Biochemist: The target is a sigma factor-like helix-turn-helix DNA-binding protein from Candidatus Binatus sp.: MKRQLNARKSTLPDVNHREDEARQLLAALPSQEQRIVRMRFGIDSEDYAVKEVARVLGISEAEVRTVEDKFLGRFRQTGPT

The starting binder is a nanobody: QVQLVESGGGLVRPGGSLRLSCAASGSILIILNMGWYRQAPGKQRELVARILLFGNTNYADSVKGRFTISRDNAKNAVYLQMNSLKPEDTAVYYCNALIYGIETQDYWGQGTQVTVSS

Modelled complex:
Amino acid sequence: MKRQLNARKSTLPDVNHREDEARQLLAALPSQEQRIVRMRFGIDSEDYAVKEVARVLGISEAEVRTVEDKFLGRFRQTGPT
Amino acid sequence: QVQLVESGGGLVRPGGSLRLSCAASGSILIILNMGWYRQAPGKQRELVARILLFGNTNYADSVKGRFTISRDNAKNAVYLQMNSLKPEDTAVYYCNALIYGIETQDYWGQGTQVTVSS
Repeated sequence: MKRQLNARKSTLPDVNHREDEARQLLAALPSQEQRIVRMRFGIDSEDYAVKEVARVLGISEAEVRTVEDKFLGRFRQTGPT
Repeated sequence: QVQLVESGGGLVRPGGSLRLSCAASGSILIILNMGWYRQAPGKQRELVARILLFGNTNYADSVKGRFTISRDNAKNAVYLQMNSLKPEDTAVYYCNALIYGIETQDYWGQGTQVTVSS
């Protein structure tokens, strides 16, 4: 069995492309929003639930969800939809 | 609709190895985190191993050095290589995935039995 991926790259972006894209989107956010996203999705840290991020950062759960939706919404827009 | 389909469980002797597989199918945009949990009779479900969006892995202390999680992004699949199996590893193993979509949601597989016995 070949360990190399077939020509899937020629038709759809692979998941490695999506990871690089996610990092670029993260870097474009203000630094507080980057912290929220890093904590929510375990980027360079453990991941935390919405309630825990809100508690640790001293912000509302609504603010955490707003940032999460902004980040994931942009990531979704650039993915296969 | 997303489905996680697990395979690779079975009966093995102590010291043996198994490789669990979990493939995600359906309307999948991005799989953010994938992992394995297990539940033995009379015990709470516990994290075994997971692999995060940017490649970090987490392992339960009881499996470190024996189990290895990996991910095949092309196949939307996660694997758990289980070596040096012990009777204590006997459990139902569940695949979990956090998948980006209109709402980011956790999905769970049906579970696959792993039995380590003489």

Which part of the target concerns us?

Structural biologist: A helical surface including Glu19, Ala22, Arg23, Leu26, Phe41, Leu72, Phe75 and Arg76, plus the loop from Gly42 to Asp47. It mixes hydrophobic and charged side chains. Numbering is sequential along each chain, with no antibody scheme. All structures and binding outcomes here are computed predictions, not measurements.

Biochemist: What does Leu53Gln do in the binder's CDR2?

Structural biologist: The starting design can't be placed reliably on the target, so its contacts, including Leu53's, are unknown. This more polar variant is predicted to bind more weakly, and its placement is equally uncertain.

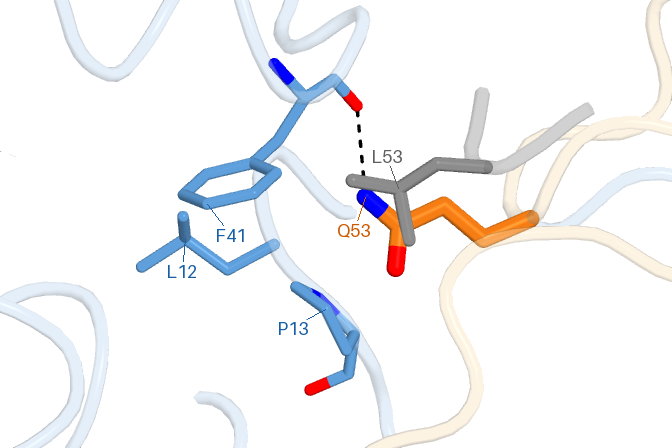
Leu53Gln, with the old side chain gray, the new one orange, and target Leu12, Pro13 and Phe41 blue. These views use one predicted model apiece and draw its polar contacts as dashes; a bond that most other predictions lack is treated as absent in the text.

Biochemist: And Ile30Leu + Leu32Ile in CDR1?

Structural biologist: Computed binding stays about level with the start. Both swaps preserve size and hydrophobicity, and no dependable pose emerges.

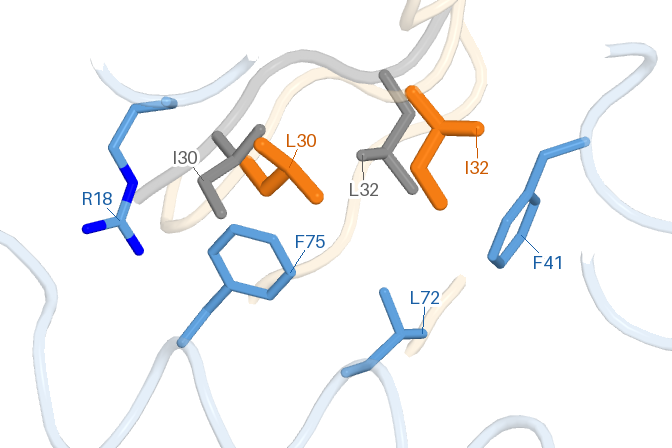
Ile30Leu + Leu32Ile, with target Arg18, Phe41, Leu72 and Phe75.

Biochemist: What about Leu32Ile + Leu98Ser, spanning CDR1 and CDR3?

Structural biologist: It scores much like the start. Without a trustworthy pose, I can't say what surrounds the small, polar serine.

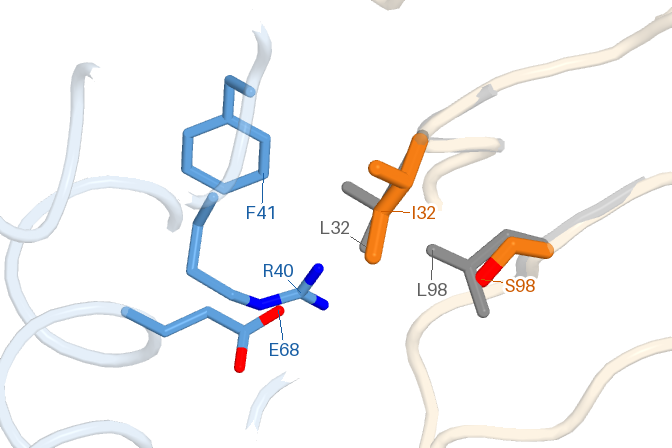
Leu32Ile + Leu98Ser, with target Arg40, Phe41 and Glu68.

Biochemist: Tyr100Phe removes a hydroxyl from CDR3. What follows?

Structural biologist: Computed binding goes down. The hydroxyl may supply a hydrogen bond, but neither model is reliable enough to show a partner.

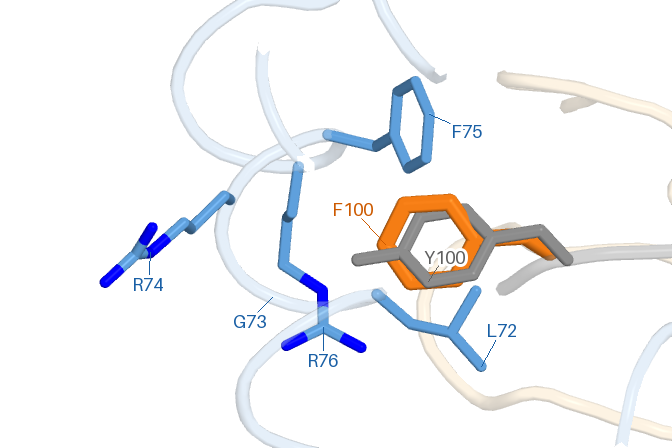
Tyr100Phe, with target Leu72, Phe75 and Arg76.

Biochemist: And Asn33Asp in CDR1?

Structural biologist: It is predicted to impair binding. The shape hardly changes, so the negative charge is a suspect, though the docking remains unresolved.

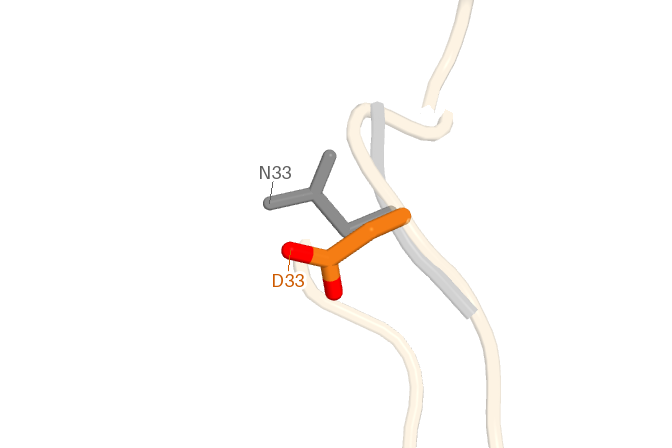
Asn33Asp, with no target residue near enough to draw.

Biochemist: How does Leu29Gln, also in CDR1, fare?

Structural biologist: Predicted binding is essentially unchanged. A neutral polar side chain seems tolerated, in a binder that still has no settled position.

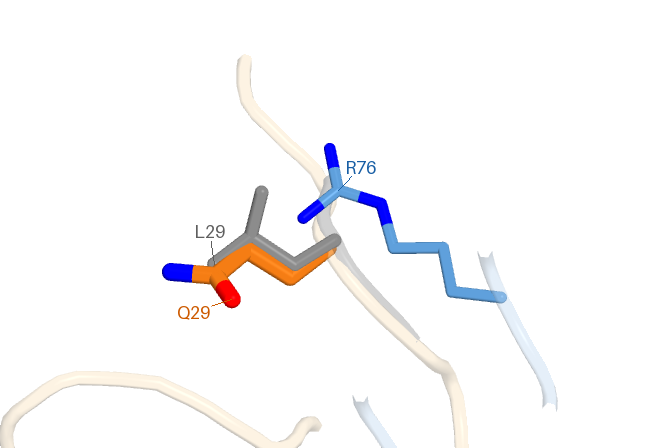
Leu29Gln, with target Arg76.

Biochemist: What of Ile102Val + Thr104Val in CDR3?

Structural biologist: It scores about even with the start, which remains the running best. There is an interpretable pose, however: binder Val104 rests against target Leu72, while Val102 only grazes target Arg76.

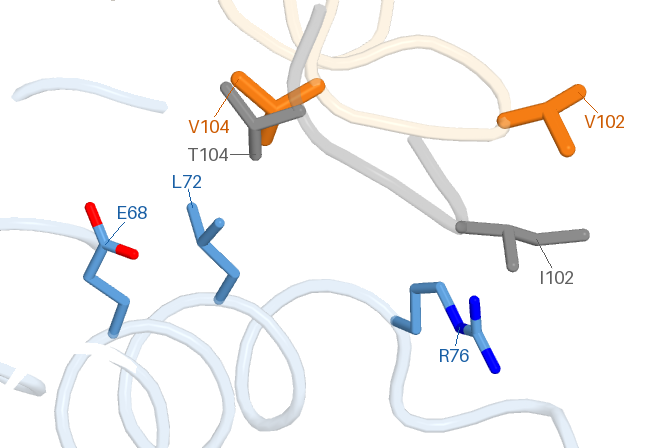
Ile102Val + Thr104Val, with target Glu68, Leu72 and Arg76.

Biochemist: And Phe54Gln in CDR2?

Structural biologist: That variant scores below the start. Losing the ring may cost hydrophobic packing, but there are no credible contacts to check.

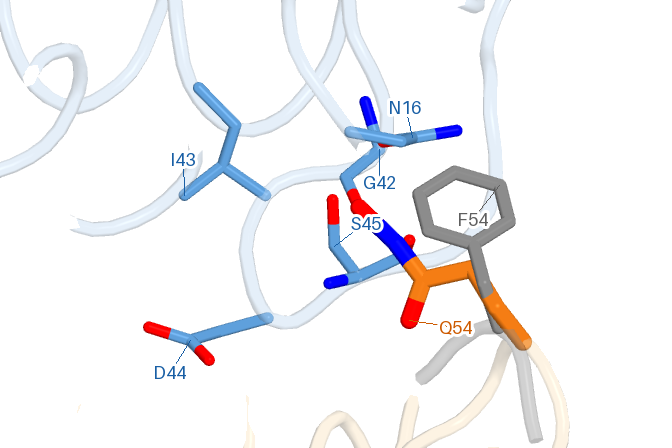
Phe54Gln, with target Asn16 and Gly42 through Ser45.

Biochemist: What happens with Leu29Arg?

Structural biologist: It is predicted to bind more weakly, again without a clear pose. Since glutamine is tolerated here, arginine's charge or length may be responsible.

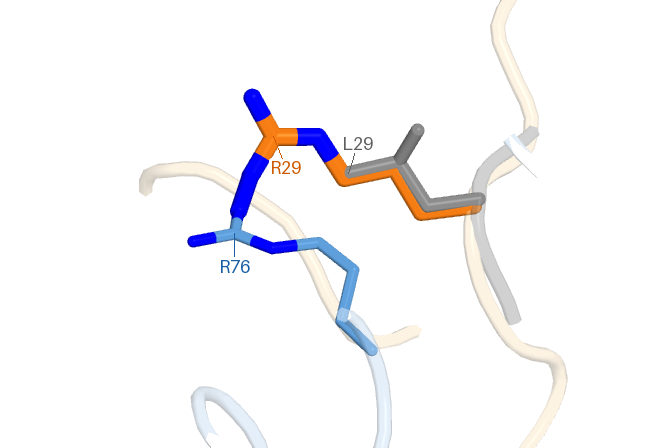
Leu29Arg, with target Arg76.

Biochemist: And Thr104Leu in CDR3?

Structural biologist: Thr104 has no established contacts. Computed binding goes up sharply, and this becomes the running best. Leu104 packs against target Phe41 and Leu72. Valine, in the earlier double mutation, reaches only Leu72, so leucine's extra length probably lets it bridge this hydrophobic patch.

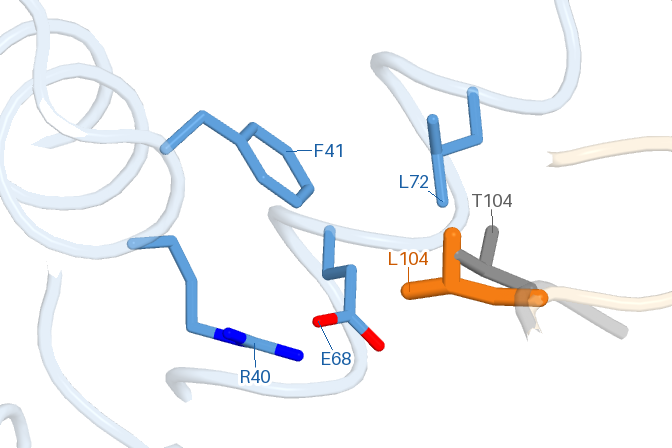
Thr104Leu, with target Arg40, Phe41, Glu68 and Leu72.

Biochemist: With Leu104 carried forward, what does Ile102Asp do?

Structural biologist: Ile102 hydrogen-bonds through its backbone to target Arg76. The mutation leaves predicted binding about the same and isn't kept. Asp102 retains that bond, and binder Gly101 gains a backbone bond to the same arginine. A contact made by the main chain plausibly tolerates very different side chains.

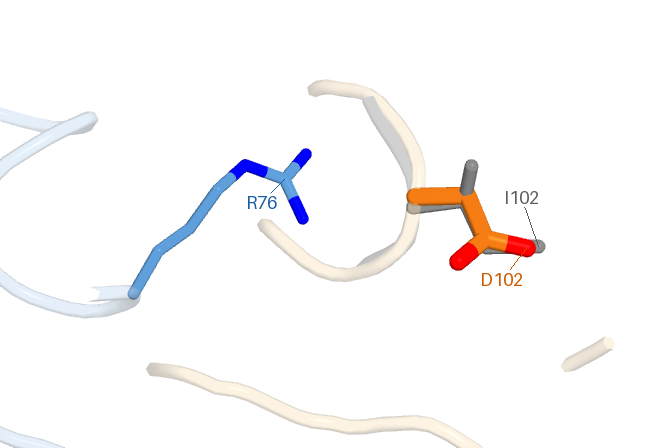
Ile102Asp, with target Arg76.

Biochemist: And next door, Gly101Leu?

Structural biologist: In the running best, Gly101 just brushes target Arg76. The variant is predicted to bind far more weakly. Leu101 also only skims Arg76. Elsewhere, binder Leu52 gains packing with target Asp47, and binder Asn56 bonds to the backbone of target Ser45. But framework Arg71 loses its salt bridge to target Glu19, and binder Leu98 leaves target Phe41. Glycine may permit a loop shape that leucine can't adopt, with effects across the interface.

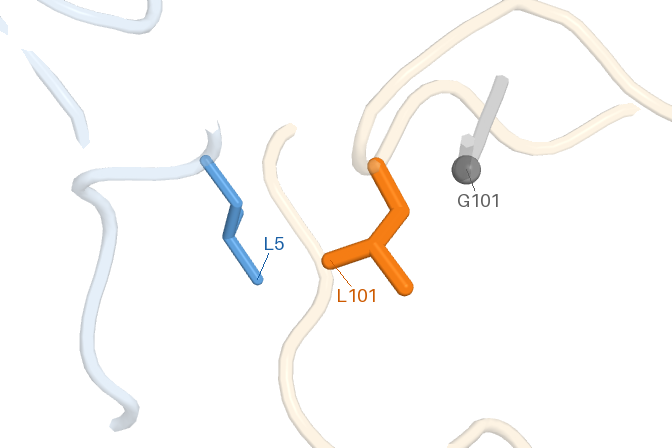
Gly101Leu, with target Leu5.

Biochemist: What does Phe54Gln do on this background?

Structural biologist: Here Phe54 lies against target Glu19, Ala22, Arg23 and Ile43. Computed binding drops steeply, and the pose becomes unreliable. The ring probably anchors CDR2 between helix and loop, covering nonpolar surface that includes the carbon stems of charged residues. A polar amide would suit that poorly.

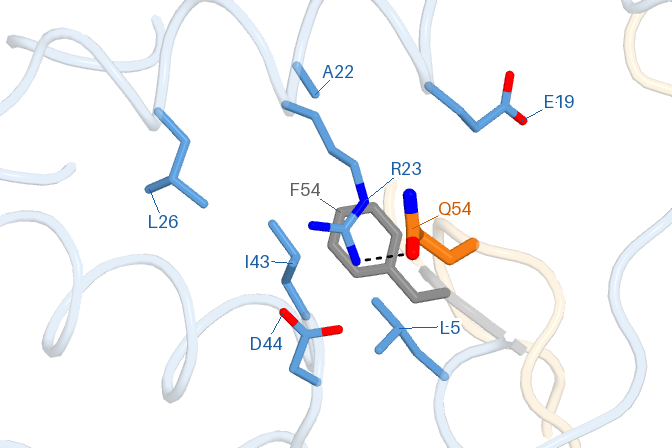
Phe54Gln, with target Glu19, Ala22, Arg23, Leu26 and Ile43.

Biochemist: How about Leu52Phe + Ile102Asp?

Structural biologist: Leu52, in CDR2, touches target Gly42, and Ile102 has its backbone bond to target Arg76. The pair is predicted to improve binding, and both enter the running best. Phe52 spreads over target Phe41, Gly42 and Asp47, while Asp102 keeps the bond. Binder Leu29 also picks up target Pro80, and binder Phe54 reaches target Leu26. Since Ile102Asp alone changes little, Phe52 is the likelier contributor, perhaps because a flat ring can lie close against glycine's exposed backbone.

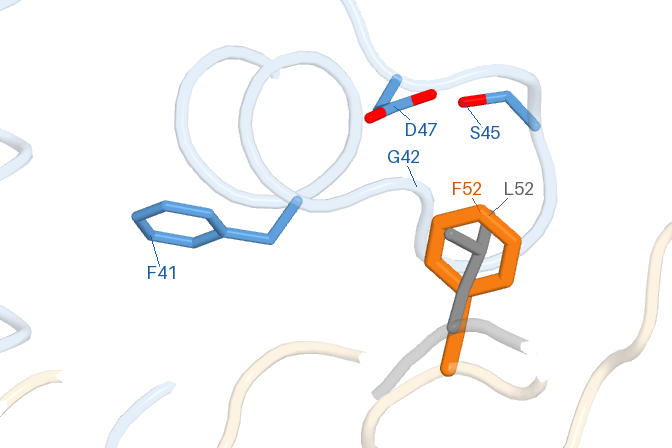
Leu52Phe, with target Phe41, Gly42, Ser45 and Asp47.

Biochemist: From there, what does Phe52Val do?

Structural biologist: It removes the ring covering target Phe41, Gly42 and Asp47, and scores far below the running best. Val52 touches target Gly42 and Ile43. Binder Asn56 loses its hydrogen bond to the Gly42 backbone, and binder Leu29 loses target Pro80. The short, branched side chain seems unable to support the same fit against the loop.

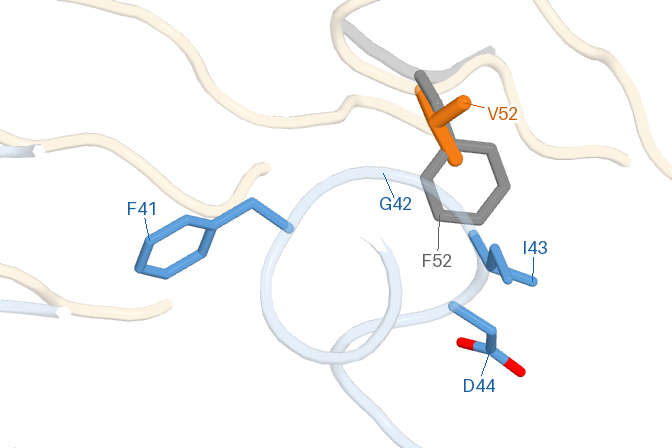
Phe52Val, with target Phe41, Gly42, Ile43 and Asp44.

Biochemist: And Phe52Ala, replacing the same ring?

Structural biologist: Computed binding goes down, so Phe52 stays. The pose shifts, leaving Ala52 against target Ile43. Binder Asn33 and Asn73 gain hydrogen bonds to the target's Phe41 backbone and Glu19, respectively, and binder Leu98 meets target Asp47. The same Leu29 and Asn56 contacts disappear, along with the Arg71 salt bridge. Alanine costs less than valine, so size alone isn't the explanation; the rearrangement may partly compensate.

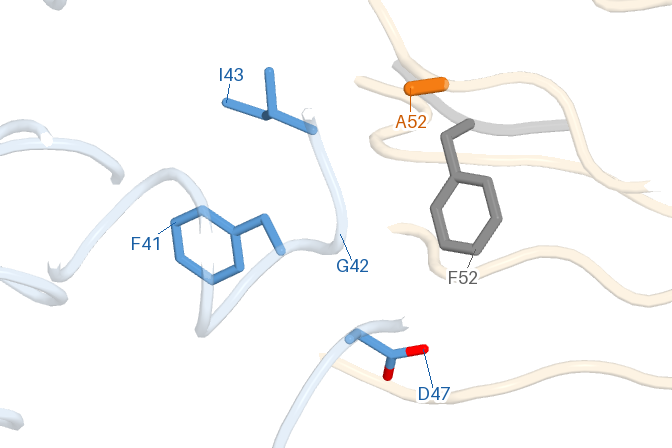
Phe52Ala, with target Phe41, Gly42, Ile43 and Asp47.

Biochemist: What about Phe54Val?

Structural biologist: Phe54 now contacts target Glu19, Ala22, Arg23, Leu26 and Ile43. The mutation is predicted to impair binding severely, and the binder can no longer be placed with confidence. Hydrophobicity alone is apparently insufficient. Taken with glutamine, this suggests the site needs the ring's size and shape.

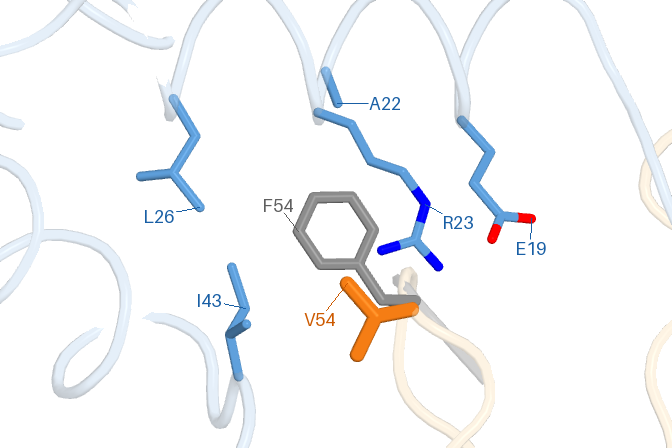
Phe54Val, with target Glu19, Ala22, Arg23, Leu26 and Ile43.

Biochemist: And Asn56Arg in CDR2?

Structural biologist: Asn56 hydrogen-bonds to the backbone of target Gly42. The variant is predicted to bind more tightly and becomes the running best. Arg56 keeps that bond, adds another to the backbone of target Ser45 and packs against that serine, though binder Leu29 loses target Pro80. Arginine's reach and hydrogen-bond donors probably suit the loop's carbonyls. The loop is acidic too, but no salt bridge from Arg56 appears.

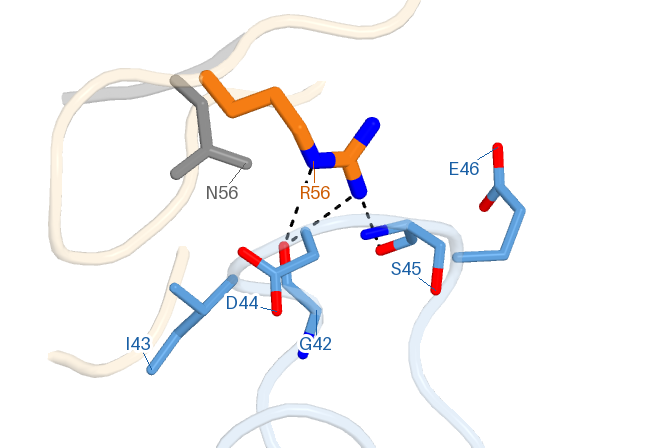
Asn56Arg, with target Gly42 through Glu46.

Biochemist: Which design is best overall?

Structural biologist: The one carrying Leu52Phe + Asn56Arg + Ile102Asp + Thr104Leu. It has a confidently modelled interface and is predicted to bind far more tightly than the start: QVQLVESGGGLVRPGGSLRLSCAASGSILIILNMGWYRQAPGKQRELVARIFLFGRTNYADSVKGRFTISRDNAKNAVYLQMNSLKPEDTAVYYCNALIYGDELQDYWGQGTQVTVSS

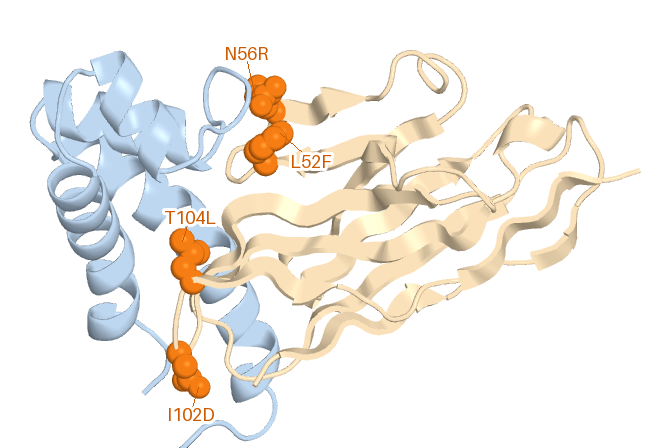
The whole final complex, with the target pale blue, the binder pale orange and side chains that differ from the start as orange spheres.

Biochemist: So what does this target want from a binder?

Structural biologist: The predictions favor two hydrophobic anchors: leucine at binder position 104, spanning target Phe41 and Leu72, and phenylalanine at 54, between the target's Ala22 helix and Ile43. Along the target's Gly42 to Asp47 loop, they favor an aromatic ring at binder position 52 and a long hydrogen-bond donor, arginine, at 56.

Polar contacts complete the modelled interface. Binder Arg50 and Arg71 form salt bridges with target Asp47 and Glu19, respectively. Target Arg76 hydrogen-bonds with binder Tyr100 and the backbone at 101 and 102. Glycine appears important at 101, whereas 102 accepts either isoleucine or aspartate.

The predictions argue against shrinking the rings at 52 and 54 or putting leucine at 101. More tentatively, because those poses are uncertain, they also disfavor arginine at 29, aspartate at 33, glutamine at 53 and removing Tyr100's hydroxyl.